User: What is the target, and where does the binder sit?

Reply: The target is a tunicamycin resistance protein from Bacillota, possibly one domain of it. The site spans helices, strands and loops, mixing charged side chains with aromatic and aliphatic patches. All structures and binding effects here are computed, not measured.

User: The target sequence is: MIIMINGAFGVGKTTIANQLLNEIENSMLYDPEEIGYMLRNVIPIDIKRTESATGDFQDLDLWKELTVDMGKKLITKYELNLIVPMTIREIEYFHYIYNGFKSIDKQTYHFCLNASKETIYERLRERGEEEGNWCFQQTDKCLAAYNQYEFGEYIDTEKKSIDEIIQHIKGKLNLL

The starting design, a 66-residue minibinder, is: QPGWEDQGDQLAALAGFLEFVAQHDADDLAAFDEFIKDYTAEERAYLRRRREYYLAYERKRGKRAQ

Modelled complex:
Amino acid sequence: MIIMINGAFGVGKTTIANQLLNEIENSMLYDPEEIGYMLRNVIPIDIKRTESATGDFQDLDLWKELTVDMGKKLITKYELNLIVPMTIREIEYFHYIYNGFKSIDKQTYHFCLNASKETIYERLRERGEEEGNWCFQQTDKCLAAYNQYEFGEYIDTEKKSIDEIIQHIKGKLNLL
Amino acid sequence: QPGWEDQGDQLAALAGFLEFVAQHDADDLAAFDEFIKDYTAEERAYLRRRREYYLAYERKRGKRAQ
């Protein structure tokens, strides 16, 4: 099965993904941002500028294509369950990746962890991030997108403990 | 928002992280926070994820070893 955990930076998606890694047998973490960092380093600057004016590697068509293709290879070659923590804020990129994963494994699930801007900002401050830095700017972009578009199932993280979120997710997977 | 020129260097950050865990306990948050202090905000976000993945796999290995 493939379990996508989406959400803004600071929402707690890494914590949830790591807890699922411990509780789901025969599983691995698959973070597609590693593919993005590779593409950022190897693609010539003129090609990158043609595909994206903002410098977001998610705007590279090859990123979403390789994200799906890597998922396919991991499932078919190693027969592992994939836990996929990622931040997706473009609705077209979400549909491409989700539908691509769904075509590989019918047991594909997506959860978007959500919280208020104030709650996420407080978590970023507790980590020592400066107001208005890159983390805060990314949070604003993500929350605007999640308010405007439907990114599958939203989980309100403000009133749920980590254990409650995990039990909710596992109930959808029929693992309880 | 910066273009492609100011994206951070996650490969250099990874090399720093591997050196950090060779010399420190990754669960020591105070030592980790001092290690990441002078990185960019994007690199710090990457390094925090990398630390959490490292610790998660260590717990999984420790469960099998015990």

What happens with the binder edits Gln1 to Lys and Tyr46 to Asn?

Reply: The predicted effect is neutral, so the start remains the running best. Lys1 only grazes the target's Thr54. Asn46 keeps the tyrosine's contact with target Tyr37 and adds a hydrogen bond to it, while binder Gln10 loses one to target Arg40.

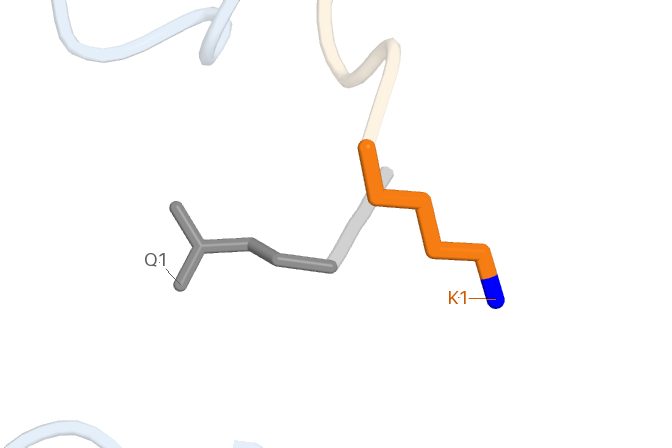
Gln1 to Lys, with the old binder overlaid on the new pose, old side chain gray and new orange; target residues, otherwise blue, are too distant to draw. The close-ups each come from a single predicted structure, whose polar contacts are dashed; the description keeps to bonds found in a majority of the models.

User: And Arg44 to Met?

Reply: This variant comes out level in the prediction. Methionine gives up the salt bridge to target Glu129, but binder Tyr46 gains a hydrogen bond to target Glu34, which may compensate.

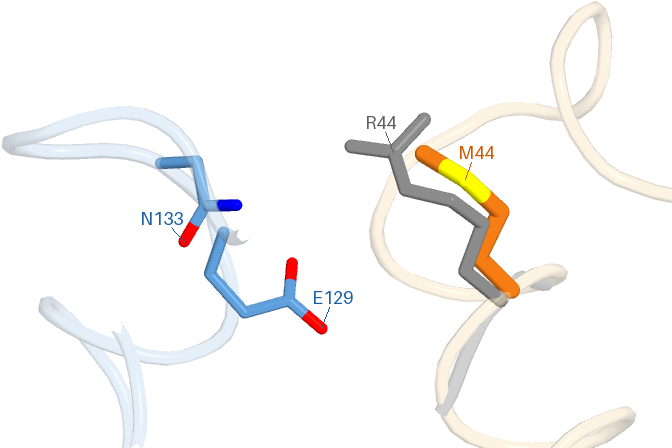
Arg44 to Met, with target Glu129 and Asn133.

User: What about Pro2 to Gln with Ala22 to Gln?

Reply: Predicted binding is about the same. Neither position, in the opening loop or the first helix, has a steady hold on the target before or after.

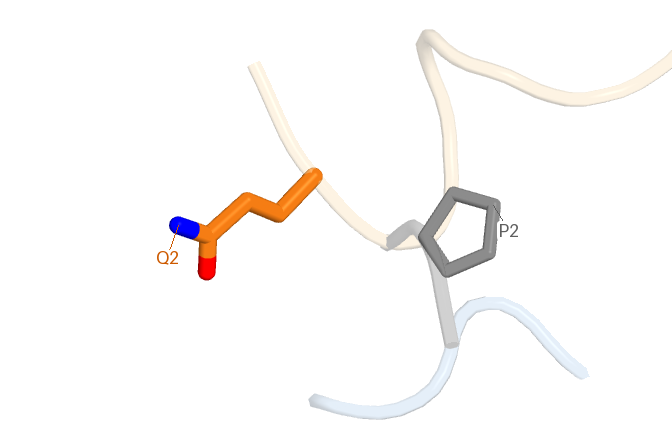
Pro2 to Gln, with the old binder overlaid on the new pose and no target residue near enough to draw.

User: Glu42 to Val?

Reply: It is expected to bind about as well. In the binder's third helix, valine still rests against target Trp134 but cannot keep the salt bridge to target Arg40, so that charge pair looks dispensable.

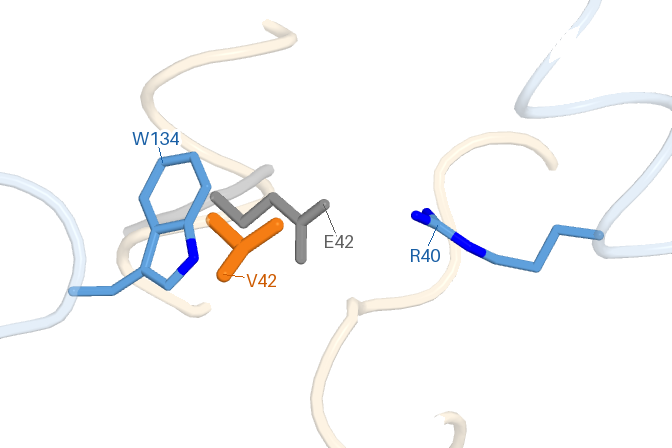
Glu42 to Val, with target Arg40 and Trp134.

User: How does Gln10 to Asn do?

Reply: The prediction hardly moves. The shorter amide stays against target Tyr37 and drops the hydrogen bond to target Arg40, suggesting that bond contributes little.

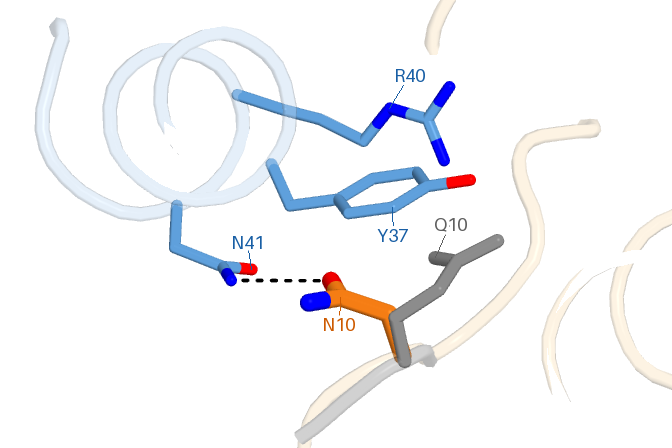
Gln10 to Asn, with target Tyr37, Arg40 and Asn41.

User: Pro2 to Asn together with Gln7 to Met?

Reply: The predicted effect is neutral. Asn2 makes no lasting contact. Met7 lies along target Arg40 and Gly55 as glutamine does, without the hydrogen bond, so covering that surface may be enough.

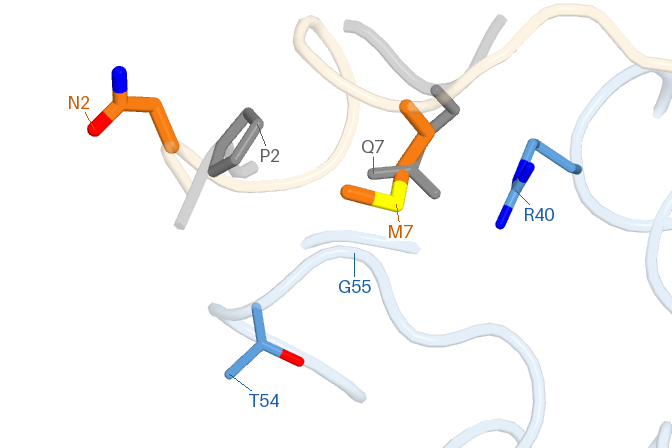
Gln7 to Met and Pro2 to Asn, with target Arg40, Thr54 and Gly55.

User: What do Trp4 to Asp and Glu42 to Tyr do?

Reply: This variant is predicted to bind worse. Trp4 nestles among the target's Ile45, Lys48, Arg49, Phe57 and Leu60 and hydrogen-bonds to the backbone of Lys48 and Ser52. A small, charged aspartate only skims that pocket. Tyr42 trades its salt bridge with target Arg40 for a hydrogen bond and adds contact with Tyr37. Losing the tryptophan is the likelier cause, though the edits are not separated.

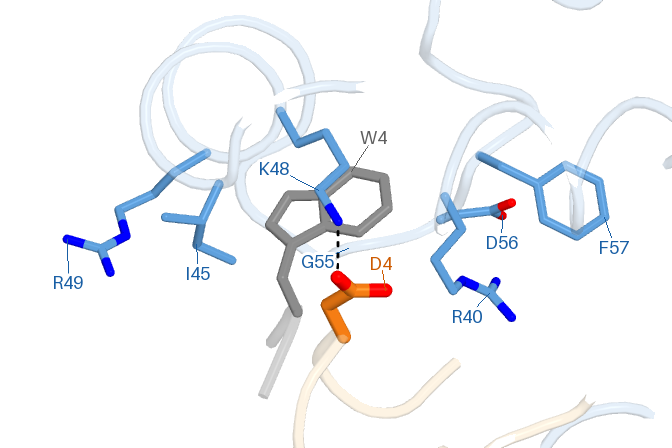
Trp4 to Asp, with target residues including Ile45, Lys48, Arg49 and Phe57.

User: Glu5 to Arg with Arg48 to Gln?

Reply: It comes out even in the prediction. Arg5 turns a salt bridge with target Arg49 into a meeting of like charges. Gln48 loses the salt bridge to target Glu129 and the hydrogen bond to Arg127's backbone. It also removes a positive charge beside Arg127, which might offset some of that.

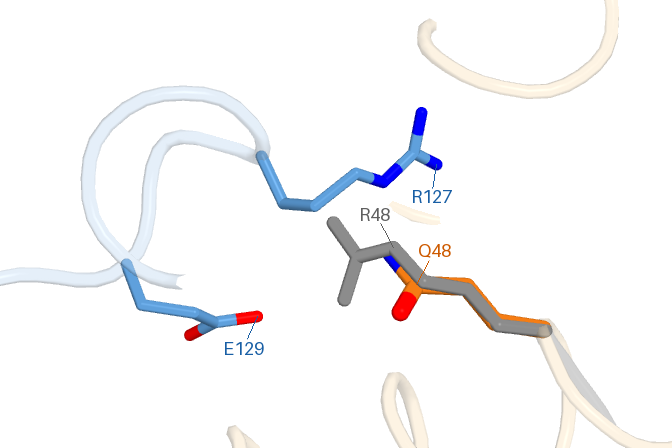
Arg48 to Gln, with target Arg127 and Glu129.

User: Glu42 to Asn and Tyr46 to Trp?

Reply: The predicted effect is negative, and the binder's placement becomes too uncertain to read new contacts. Originally Glu42 meets target Arg40 and Trp134, and Tyr46 leans on target Tyr37. The larger ring may not fit, but either edit could be responsible.

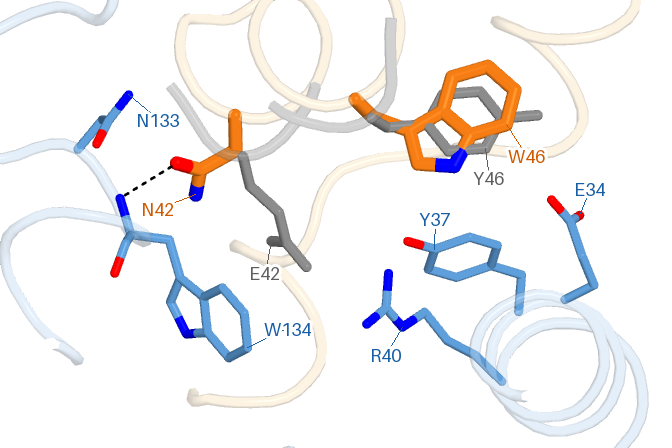
Glu42 to Asn and Tyr46 to Trp, with target residues including Tyr37, Arg40 and Trp134.

User: What about Ala41 to Phe?

Reply: It is expected to be a weaker binder. Alanine sits against target Asn133, whereas phenylalanine reaches Glu129, Trp134 and Cys135. Despite the wider contact, a rigid, nonpolar ring probably fits this partly charged corner poorly.

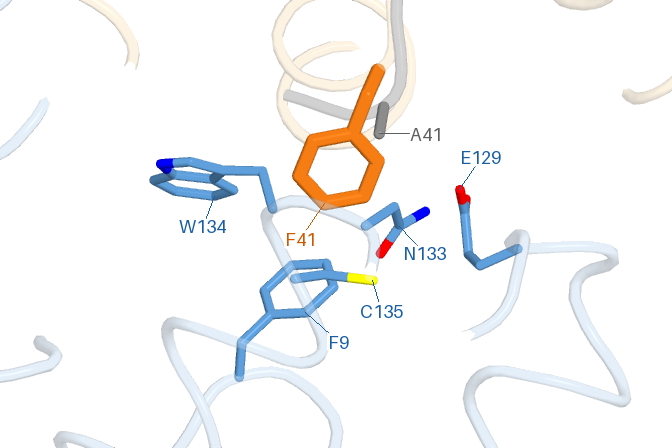
Ala41 to Phe, with target residues including Glu129, Asn133, Trp134 and Cys135.

User: Gln1 to Tyr plus Gln7 to Met?

Reply: No real change is predicted. Tyr1 merely brushes target Ala53, and Met7 again covers target Arg40 and Gly55 without glutamine's hydrogen bond.

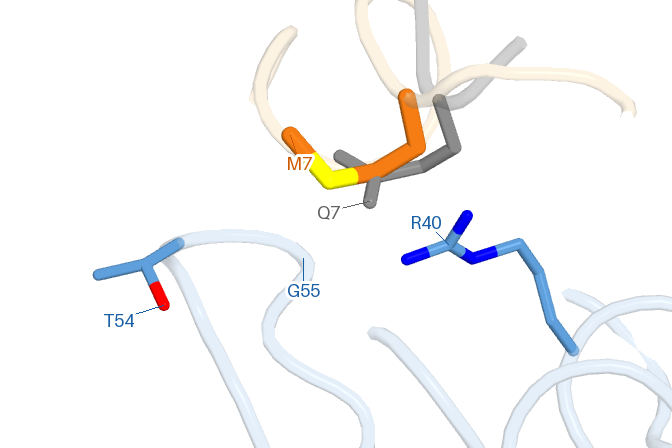
Gln7 to Met, with target Arg40, Thr54 and Gly55.

User: Gly3 to Ser and Glu43 to Asp?

Reply: The variant is predicted to bind much as before. Serine, like glycine, only skirts the target loop around Gly55, and position 43 stays out of steady contact with either acid.

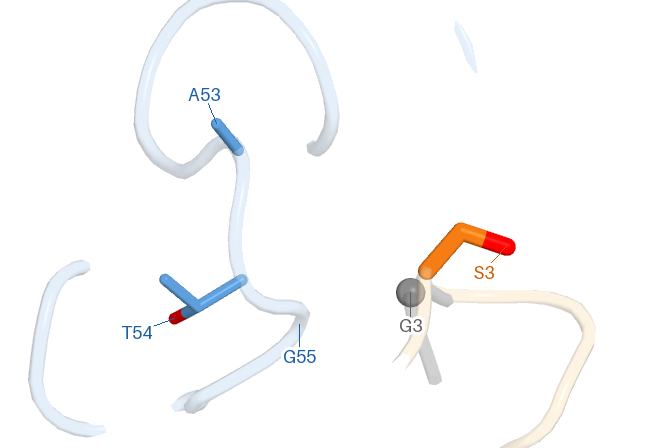
Gly3 to Ser, with target Ala53, Thr54 and Gly55.

User: Ala41 to Trp with Lys60 to Thr?

Reply: This pair comes out behind in the prediction, with no reliable placement of the binder. Trp41 puts a large ring where alanine meets target Asn133, echoing the phenylalanine variant. However, Thr60 also removes a long side chain that lies against target Leu21 and hydrogen-bonds to its backbone, so both may contribute.

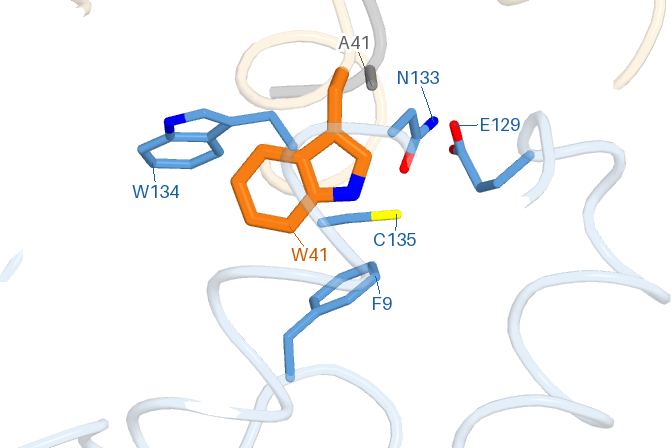
Ala41 to Trp, with target residues including Glu129, Asn133 and Trp134.

User: And Ala41 to Arg with Arg48 to Met?

Reply: The predicted effect is neutral. Arg41 takes over the salt bridge to target Glu129 from binder Arg44 and Arg48, while Met48 has no steady contact and binder Glu42 loses its partners. Size alone therefore seems not to be the problem at 41, since a flexible, positive side chain is tolerated in this pair.

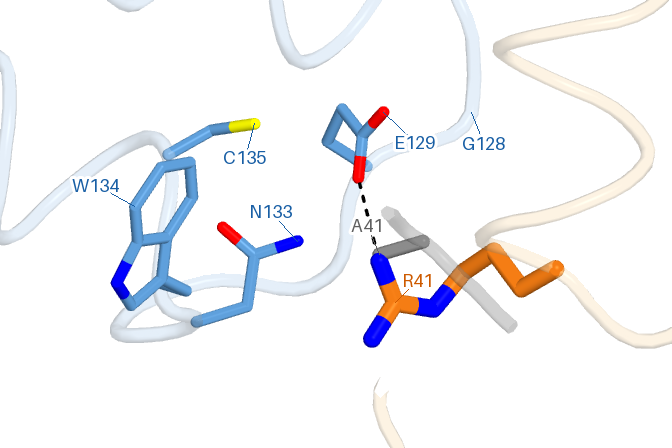
Ala41 to Arg, with target residues including Glu129, Asn133 and Trp134.

User: What does Gln7 to Asp do?

Reply: It finishes level in the prediction. The hydrogen bond to target Arg40 becomes a salt bridge, and contact with target Gly55 goes. Charge pairs in exposed loops compete with water, which may limit their value.

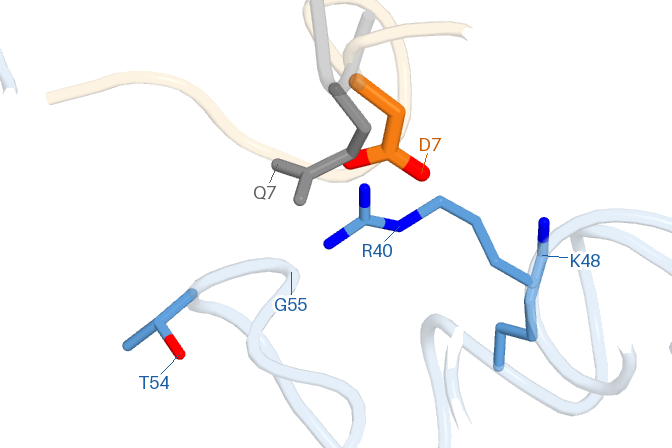
Gln7 to Asp, with target Arg40, Lys48, Thr54 and Gly55.

User: Ala45 to Asp?

Reply: It is predicted to bind better and becomes the running best. Alanine, in the third helix, hardly reaches target Trp134 and Cys135. Aspartate settles against target Phe9 and Trp134, while binder Ala41 leaves target Asn133. Filling a gap is a plausible reason, as no salt bridge appears.

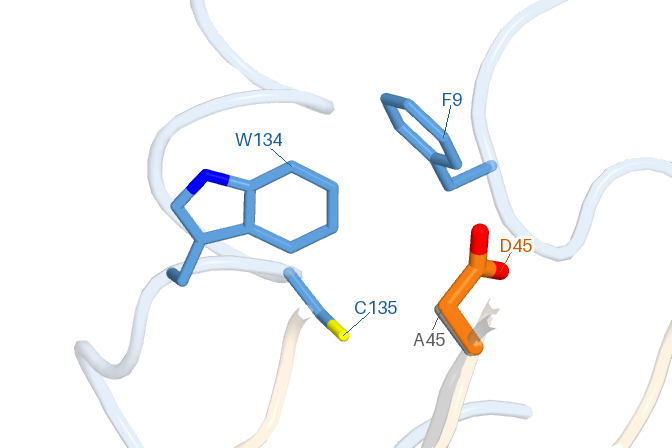
Ala45 to Asp, with target Phe9, Trp134 and Cys135.

User: With Asp45 kept, what about Gly3 to Ser and Gln10 to Pro?

Reply: The predicted effect is positive, and both edits join the running best. Ser3 remains peripheral. Pro10 keeps contact with target Tyr37 and loses the hydrogen bond to Arg40. Nearby, binder Asp9 now hydrogen-bonds to target Asn41, and binder Leu11 meets target Tyr37 and Met38. Proline may steady the start of the first helix and position these neighbors, though no variant isolates it.

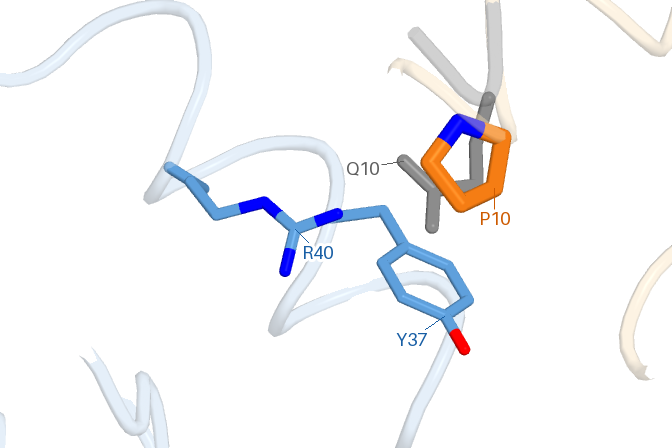
Gln10 to Pro, with target Tyr37 and Arg40.

User: On that design, Val21 to Ile and Gly62 to Glu?

Reply: The variant comes out ahead in the prediction and becomes the running best. Neither position, in the first or third helix, steadily touches the target before or after, though binder Ala41 gains contact with target Trp134. The contacts do not really explain the result. Replacing a helical glycine could stabilize the binder itself, but that is speculation.

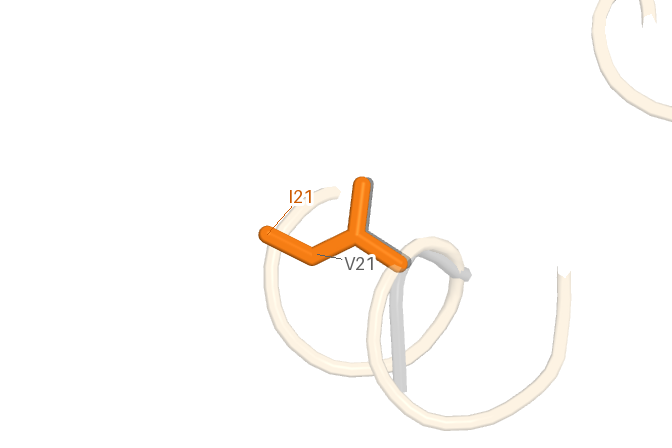
Val21 to Ile, with no target residue near enough to draw.

User: Which design is best overall?

Reply: That last variant, carrying Gly3 to Ser, Gln10 to Pro, Val21 to Ile, Ala45 to Asp and Gly62 to Glu. It is expected to be a far stronger binder than the start, and its modelled interface is confident.

Its sequence is: QPSWEDQGDPLAALAGFLEFIAQHDADDLAAFDEFIKDYTAEERDYLRRRREYYLAYERKREKRAQ

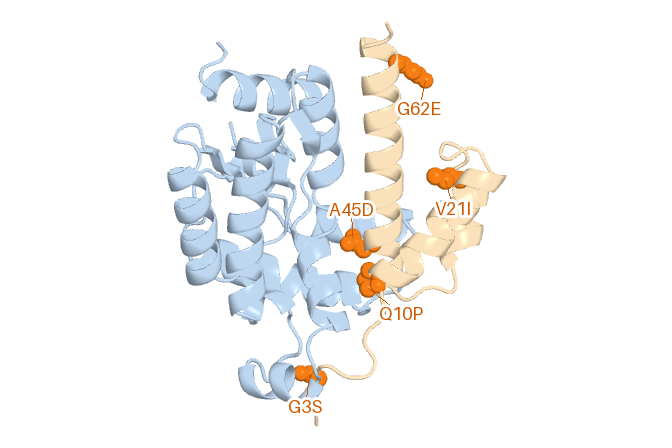
The whole final complex, with the target pale blue, the binder pale orange and side chains that differ from the start as orange spheres.

User: What does this target want from a binder?

Reply: The predictions favor keeping a large aromatic, Trp4, in the pocket around target Ile45, Phe57 and Leu60. They also favor Pro10 and Leu11 against target Tyr37, in a design that includes Ser3, Ile21 and Glu62. Aspartate at 45, against target Phe9, is the one gain traced to a single edit, despite lying near target Glu33 in the best design.

The third helix carries much of the remaining interface. Binder Arg49 and Arg50 pair with the target's acidic Asp31, Glu33 and Glu34, while binder Tyr53 and Tyr57 cover the patch around target Leu21, Leu29 and Pro85. These are never edited, so their importance is inferred from contacts. Binder positions 7 and 44 look tolerant, and gaining or losing a peripheral salt bridge often changes little.

The predictions disfavor a bulky aromatic at binder position 41, where alanine fits. Trp4 to Asp, Tyr46 to Trp and Lys60 to Thr also deserve caution, though each is predicted to weaken binding only alongside another edit, with no test on its own.